Researcher: The starting design is a 93-residue minibinder against a DUF5678 domain-containing protein from Myxococcia. How does it sit?

Target: MSRAFGRGERVQWDVLRRHSDYQGLWVALNAVRYDSGIPLEGELVDVDEDLAVLCARIQSAEDTACAILFCEDKSSTARGAVRSG

Starting design: GKYIIFIIDEETGKFIEIFGDEDRFSEKIVENVKRVLGLPDVKIMVKDLESASEEELRRVYELIKKALRKNGEEPEFTFEDLLRMAERARASQ

Here is the predicted structure of the unmutated complex.
Amino acid sequence: MSRAFGRGERVQWDVLRRHSDYQGLWVALNAVRYDSGIPLEGELVDVDEDLAVLCARIQSAEDTACAILFCEDKSSTARGAVRSG
Amino acid sequence: GKYIIFIIDEETGKFIEIFGDEDRFSEKIVENVKRVLGLPDVKIMVKDLESASEEELRRVYELIKKALRKNGEEPEFTFEDLLRMAERARASQ
Repeated sequence: MSRAFGRGERVQWDVLRRHSDYQGLWVALNAVRYDSGIPLEGELVDVDEDLAVLCARIQSAEDTACAILFCEDKSSTARGAVRSG
Repeated sequence: GKYIIFIIDEETGKFIEIFGDEDRFSEKIVENVKRVLGLPDVKIMVKDLESASEEELRRVYELIKKALRKNGEEPEFTFEDLLRMAERARASQ
């Protein structure tokens, strides 16, 4: 079953990184818009739990440039982690 | 530490930037990425944002620009964006 956002859909980074469908996954974005060096939004290209696998697919694809980021909600992670588990 | 990994294929102009924190970039994962993508004509550059000088960042940005321009493209981020990422990494030390 597909996740909340489709390939080619333009998404806000802040929304994407907090979304439950993407927690703990690497995402590749194209046409990223930056504000003061902070990624704000981009077009979703691909997703994978394994960074090396994701990189290999992006390398073999016809797209010329991508930014790859790790999705996590640090507030939720810090609280949920209690880290005692 | 925060890291940027740049994967540049000078012949095709393909460019991948990977942003991460040291907690997400275990040494094993970084080694696997470098080995898997260590193809001929692919350059892999790893920069610790906290220690990168402005001169190093400028050289990296120029390499990225050169690679993309072989396909008539421009980077999606500016050199100033890269500088601000580095400045924020240092300020959070």

Modeller: It has no reliably placed binding mode. Structures and outcomes here are all computed, not measured, with each effect coming from a comparison of predicted interfaces. Every mutation is in the binder, and each step is judged against the working design, the best so far.

Researcher: What about p.Ile7Phe/p.Glu76Val, in the first strand and a loop, where no contacts can yet be assigned?

Modeller: The variant underperforms in silico. It still has no dependable pose, so contacts cannot explain why.

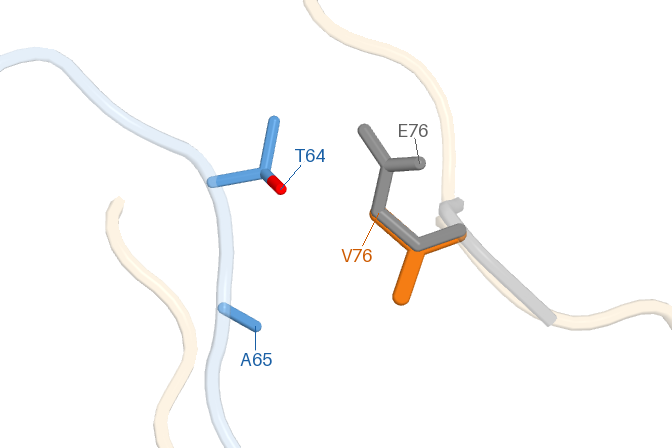
p.Glu76Val near target Thr64 and Ala65, with the old binder overlaid on the new pose; close-ups show old side chains gray, new ones orange and target residues blue. In every panel, a dashed line is a polar contact in that particular model; a bond that most other predictions lack is treated as absent in the text.

Researcher: And p.Gly1Ser/p.Glu17Leu, at the amino terminus and in the second strand?

Modeller: Predicted affinity increases greatly, and this becomes the working design. Leu17 forms backbone hydrogen bonds with target Cys66 and Ile68, pairing strand with strand, while Ser1 makes no lasting contact. Removing a charge may favor that pairing, though neither mutation is isolated.

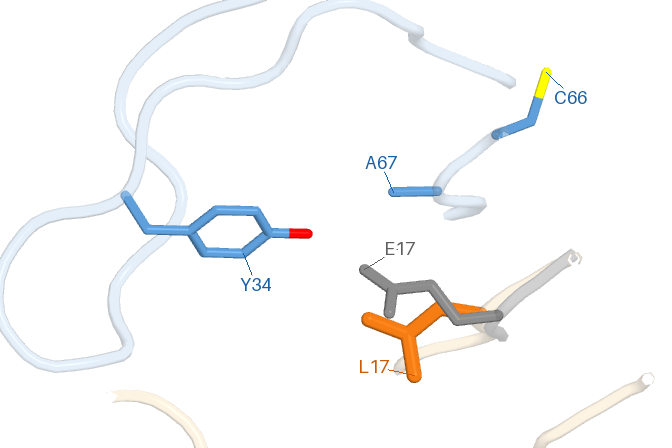
p.Glu17Leu with target Tyr34, Cys66 and Ala67.

Researcher: Take p.Asp23Leu/p.Arg24Glu. Loop residue Asp23 has no stable contact, while Arg24 rests against target Trp26 and Phe70.

Modeller: That is expected to be a weaker binder. Neither new residue holds the target, and binder Phe25 loses target Trp26, despite some new contacts elsewhere. Glutamate probably suits this aromatic patch less well than arginine.

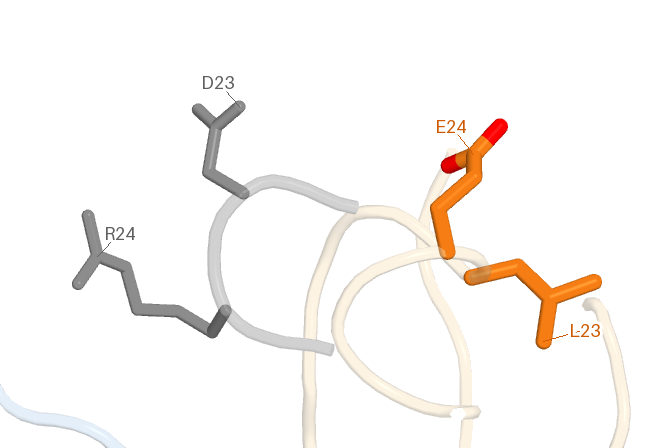
p.Asp23Leu/p.Arg24Glu, with the old binder overlaid on the new pose and no target residue near enough to draw.

Researcher: How does p.Gly13Leu/p.Glu76Trp fare? Gly13 grazes target Thr64, and Glu76 hydrogen-bonds to the backbone of target Ala31 and Val32.

Modeller: It underperforms badly in silico, and the pose becomes uncertain. Tryptophan cannot accept hydrogen bonds as a carboxylate does, and replacing glycine may strain the strand; either could be responsible.

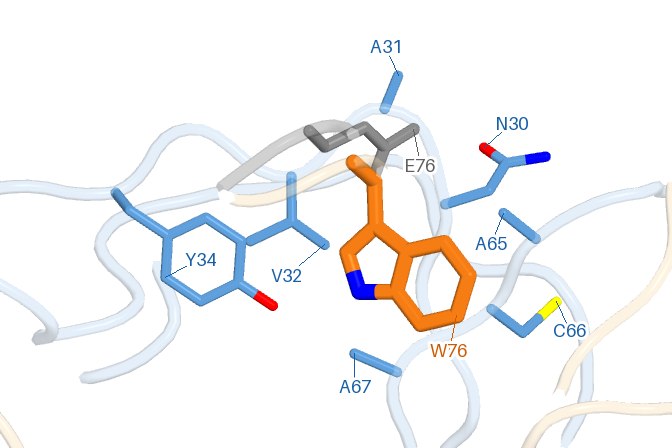
p.Glu76Trp overlaid on the earlier pose, near target Ala31, Val32 and Tyr34.

Researcher: Consider p.Asn32Arg/p.Glu76Asp. Asn32, in the first helix, only brushes target Ala52, and Glu76 has those backbone bonds.

Modeller: This is predicted to bind more tightly, and both mutations join the working design. Arg32 forms a salt bridge with target Asp50 and lies against Ala52. Asp76 keeps the backbone bonds and adds contact with target Tyr34. The new charge pair and the shorter acid could both contribute.

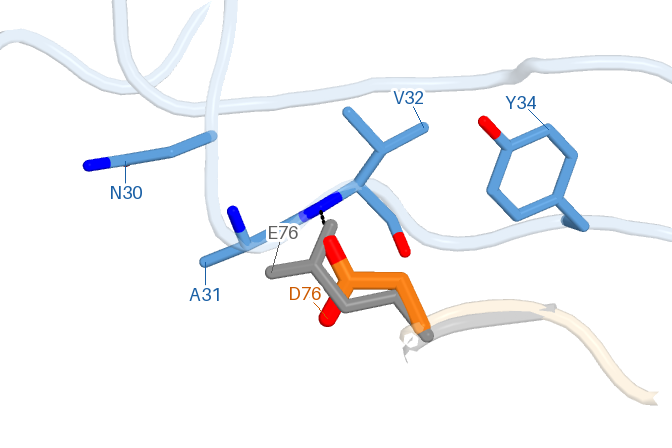
p.Glu76Asp with target Ala31, Val32 and Tyr34.

Researcher: What of p.Arg24Trp/p.Arg88Thr? Arg24 now bridges to target Glu72 besides touching the aromatics. Arg88, in the third helix, bonds to the backbone of target Ser36 and touches Ile38.

Modeller: Predicted affinity decreases. Trp24 meets target Trp26 and Val82 but gives up Phe70 and the salt bridge, and Thr88 makes no sustained contact. Aromatic bulk apparently does not make up for the lost arginines.

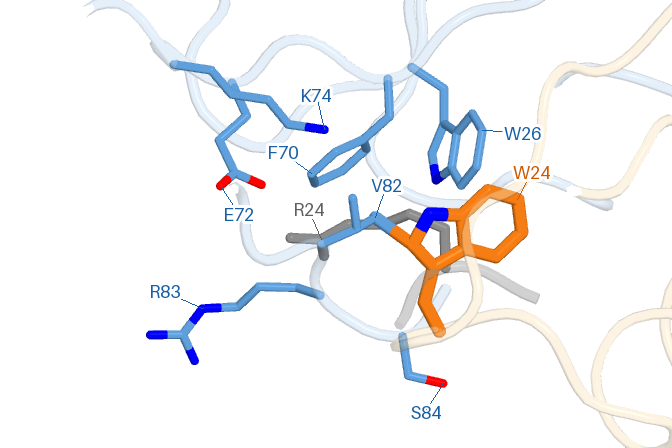
p.Arg24Trp with target Trp26, Phe70, Glu72 and Val82.

Researcher: And p.Leu17Ala/p.Asp81Glu? Leu17 pairs through its backbone, and Asp81 bonds to the backbone of target Ser36 and Gly37.

Modeller: Predicted binding is essentially unchanged, so the working design stays. Ala17 keeps the pairing, suggesting that leucine's side chain is dispensable. Glu81 trades the hydrogen bonds for contact with target Tyr34.

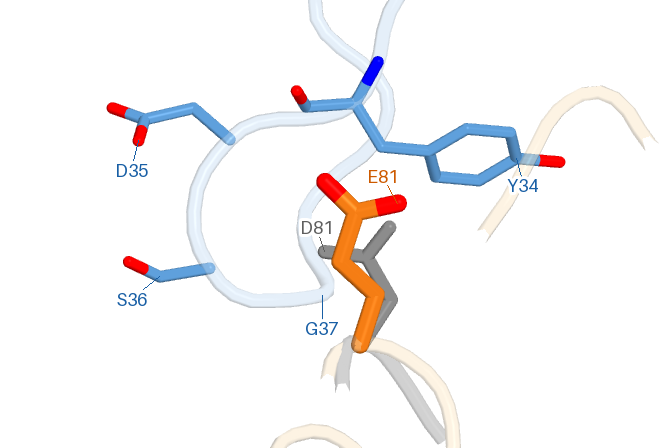
p.Asp81Glu with target Tyr34, Ser36 and Gly37.

Researcher: What happens with p.Phe19Met/p.Arg32His? Phe19 touches target Tyr34 and Leu69 and pairs with the Ile68 backbone; Arg32 bridges to target Asp50.

Modeller: The variant is predicted to bind more weakly. Met19 keeps the pairing and target Leu69, exchanging Tyr34 for Pro39. His32 still touches target Ala52, but it is shorter and mostly neutral, and the missing salt bridge is a plausible cost.

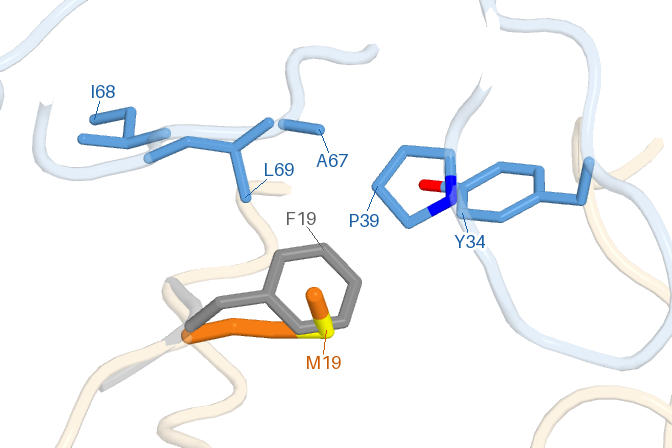
p.Phe19Met with target Tyr34, Pro39, Ile68 and Leu69.

Researcher: How about p.Arg24Ile/p.Arg32Tyr, replacing the partners of target Glu72 and Asp50?

Modeller: Predicted affinity falls steeply. Ile24 still lies on target Trp26 and Phe70, and Tyr32 on Ala52, but both salt bridges vanish and the first helix loses other contacts. Packing alone seems insufficient beside these target acids.

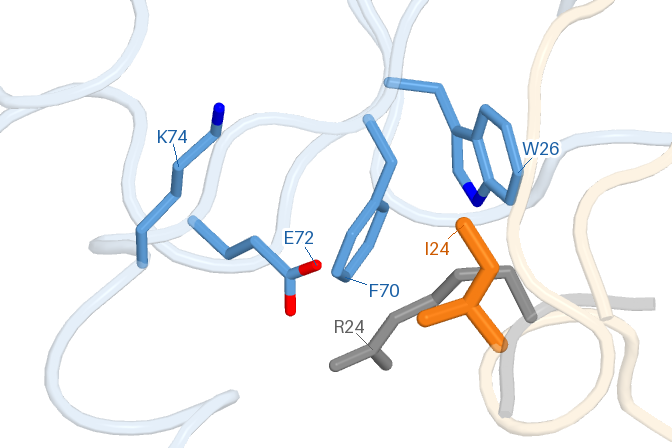
p.Arg24Ile with target Trp26, Phe70 and Glu72.

Researcher: Take p.Arg84His/p.Arg88Glu. Arg84 touches target Ser36, and Arg88 contacts both Ser36 and Ile38.

Modeller: It performs about equally in silico and is not adopted. His84 retains target Ser36, while Glu88 lets go. Arg88 thus looks expendable, which points toward position 24 in the earlier p.Arg24Trp/p.Arg88Thr result.

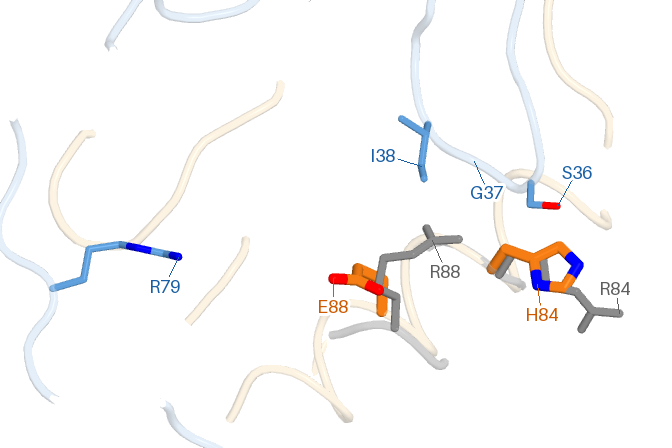
p.Arg84His/p.Arg88Glu with target Ser36, Gly37 and Ile38.

Researcher: And p.Arg32Asn/p.Asp81Tyr? Arg32 holds target Asp50, and Asp81 the backbone of target Ser36 and Gly37.

Modeller: This is expected to be a much weaker binder, with no trustworthy pose. An earlier design docked with Asn32, so the reversion is unlikely to be the whole explanation. Tyrosine may also crowd the target loop.

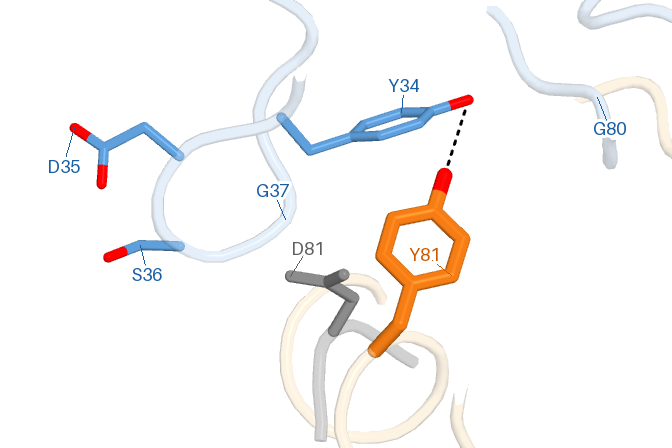
p.Asp81Tyr with target Tyr34, Ser36 and Gly37.

Researcher: What about p.Arg24Ile/p.Leu37Gly? Arg24 spans the target's aromatics and Glu72, while Leu37 sits against Cys55, Ala56 and Gln59 of the target helix.

Modeller: It underperforms severely in silico and cannot be placed reliably. Glycine removes a hydrophobic side chain and tends to destabilize helices, probably compounding the loss of arginine's charge.

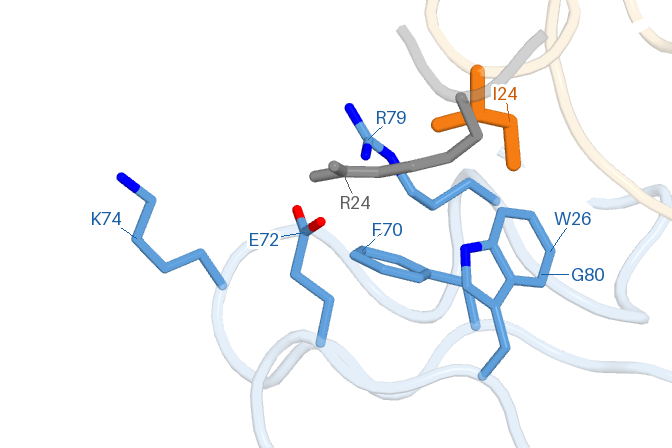
p.Arg24Ile with target Trp26, Phe70, Glu72 and Lys74.

Researcher: Consider p.Phe15Tyr/p.Ile16Leu. Phe15 pairs with the backbone of target Thr64 and Cys66, and Ile16 contacts target Ile58 and Ile68.

Modeller: The design is predicted to bind far more weakly. Tyr15 touches target Ala65 but loses the Thr64 pairing; Leu16 keeps its partners and adds target Cys55. Binder Asp9 also loses its hydrogen bond to target Gln59. Leucine favors strands less than isoleucine, so this end of the pairing may be disturbed.

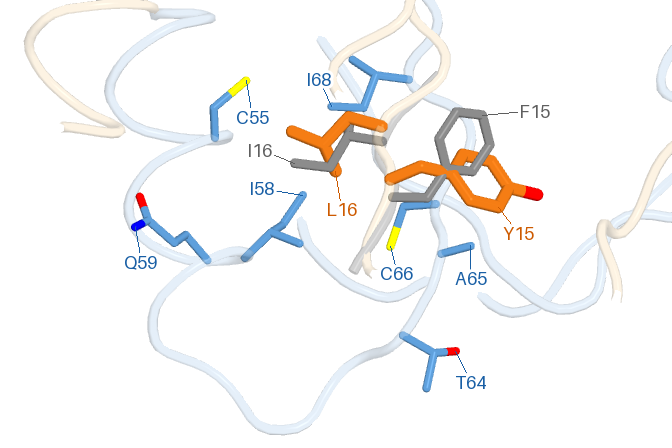
p.Phe15Tyr/p.Ile16Leu with target Ile58, Thr64, Cys66 and Ile68.

Researcher: How does p.Phe15Val/p.Phe19Glu do? Both phenylalanines pair through their backbones, and Phe19 also touches target Tyr34 and Leu69.

Modeller: Predicted affinity holds roughly level, and neither mutation is carried forward. All their backbone pairing survives, and Glu19 still touches target Leu69. Neither ring appears essential, although opposing effects could cancel.

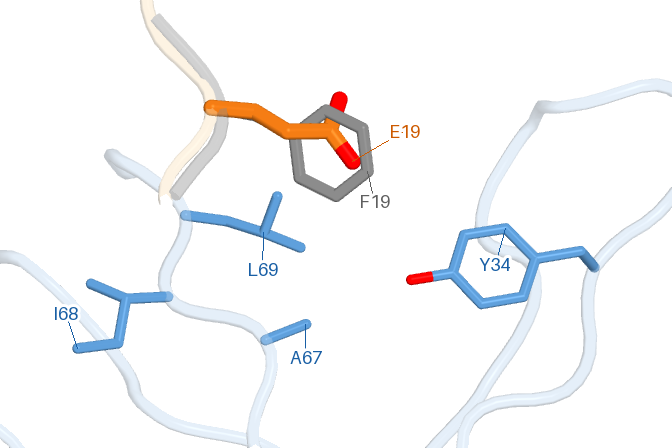
p.Phe19Glu with target Tyr34, Ile68 and Leu69.

Researcher: And p.Ile16Leu/p.Ile18Leu? Ile16 meets target Ile58 and Ile68, and Ile18 meets target Trp26, Leu51 and Ile68.

Modeller: Predicted affinity drops sharply, and the pose is no longer dependable. Size and hydrophobicity are preserved, so shape is the likely issue: isoleucine branches at the beta carbon, which suits a strand, and leucine does not.

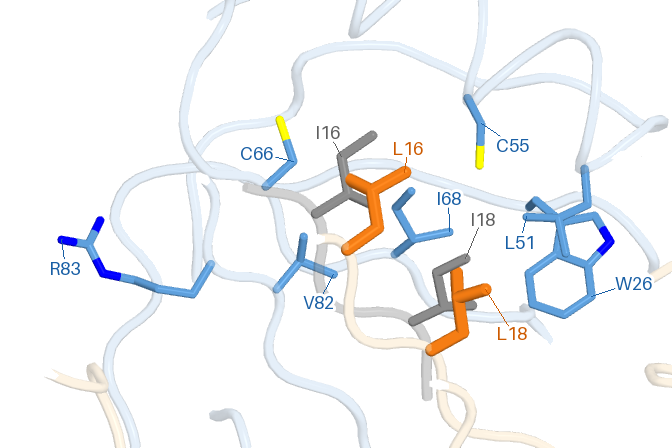
p.Ile16Leu/p.Ile18Leu with target Trp26, Leu51, Cys55 and Ile68.

Researcher: What of p.Lys14Arg/p.Leu37Phe? Lys14 bonds to the backbone of target Gln59 and Ala61 and touches Thr64; Leu37 lies along the target helix.

Modeller: Expect a much weaker binder. Arg14 keeps target Gln59 but loses Ala61 and Thr64, while Phe37 loses target Ala56. The larger side chains may fit poorly around the end of that helix, though their effects cannot be separated.

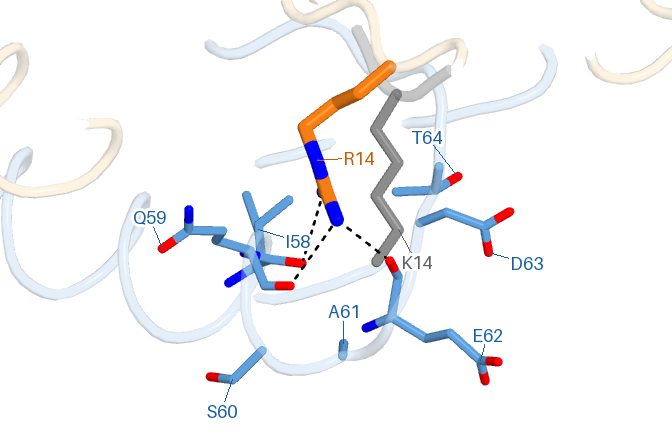
p.Lys14Arg with target Gln59, Ala61 and Thr64.

Researcher: Take p.Phe15Val/p.Ile18Val. Phe15 pairs with target Thr64 and Cys66, and Ile18 contacts target Trp26, Leu51 and Ile68.

Modeller: This outperforms the working design in silico and replaces it. Both valines preserve those contacts, and binder Phe19 shifts from target Tyr34 to Ala67. The contacts hardly explain the gain, but small beta-branched residues may help the strand settle.

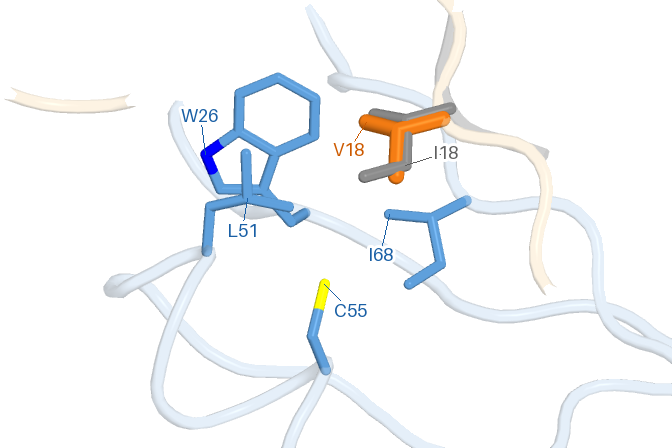
p.Ile18Val with target Trp26, Leu51, Cys55 and Ile68.

Researcher: And p.Thr12Pro/p.Phe19Leu? Loop residue Thr12 has no persistent contact, while Phe19 touches target Ala67 and Leu69 and pairs with Ile68.

Modeller: It is predicted to bind more weakly. Leu19 keeps the pairing and target Leu69 but loses Ala67, and Pro12 stays clear of the target. Since glutamate seemed tolerable at 19, proline's constraint on the loop may contribute.

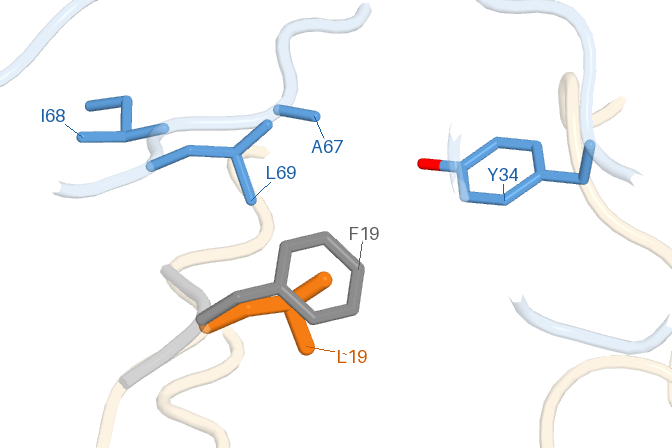
p.Phe19Leu with target Ala67, Ile68 and Leu69.

Researcher: Which design comes out best overall?

Modeller: The one carrying p.Gly1Ser/p.Phe15Val/p.Glu17Leu/p.Ile18Val/p.Asn32Arg/p.Glu76Asp. It far outperforms the start in silico and has a confidently modelled interface.

Final design: SKYIIFIIDEETGKVILVFGDEDRFSEKIVERVKRVLGLPDVKIMVKDLESASEEELRRVYELIKKALRKNGEEPDFTFEDLLRMAERARASQ

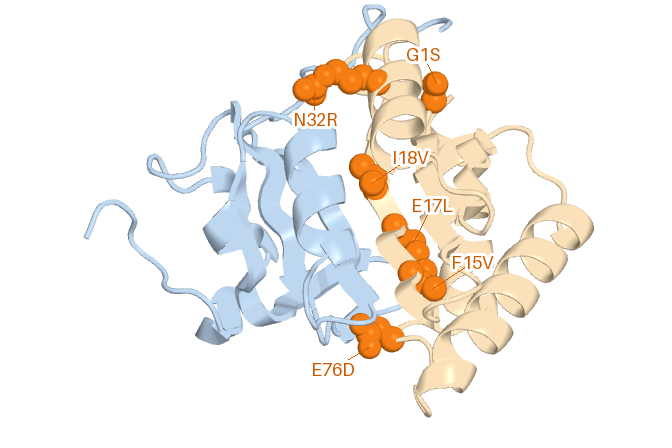
The final complex, with the target pale blue, the binder pale orange and side chains that differ from the start as orange spheres.

Researcher: What does this target want from a binder?

Modeller: The predictions favor a strand whose positions 15, 17 and 19 pair with the backbone of target Thr64, Cys66 and Ile68. Side chains there have some latitude, while 16 and 18 appear to need beta-branched hydrophobic residues against target Trp26, Leu51, Ile58 and Ile68. Around that strand, they favor arginines at 24 and 32 for target Glu72 and Asp50, Lys14 and Leu37 against the target helix, and acids at 76 and 81 near target loop backbones. Positions 84 and 88 look permissive.

They disfavor losing either salt bridge, leucines at 16 and 18, glycine or phenylalanine at 37, and large aromatics at 76 or 81. Because the mutations came in pairs, each single-position preference remains an inference.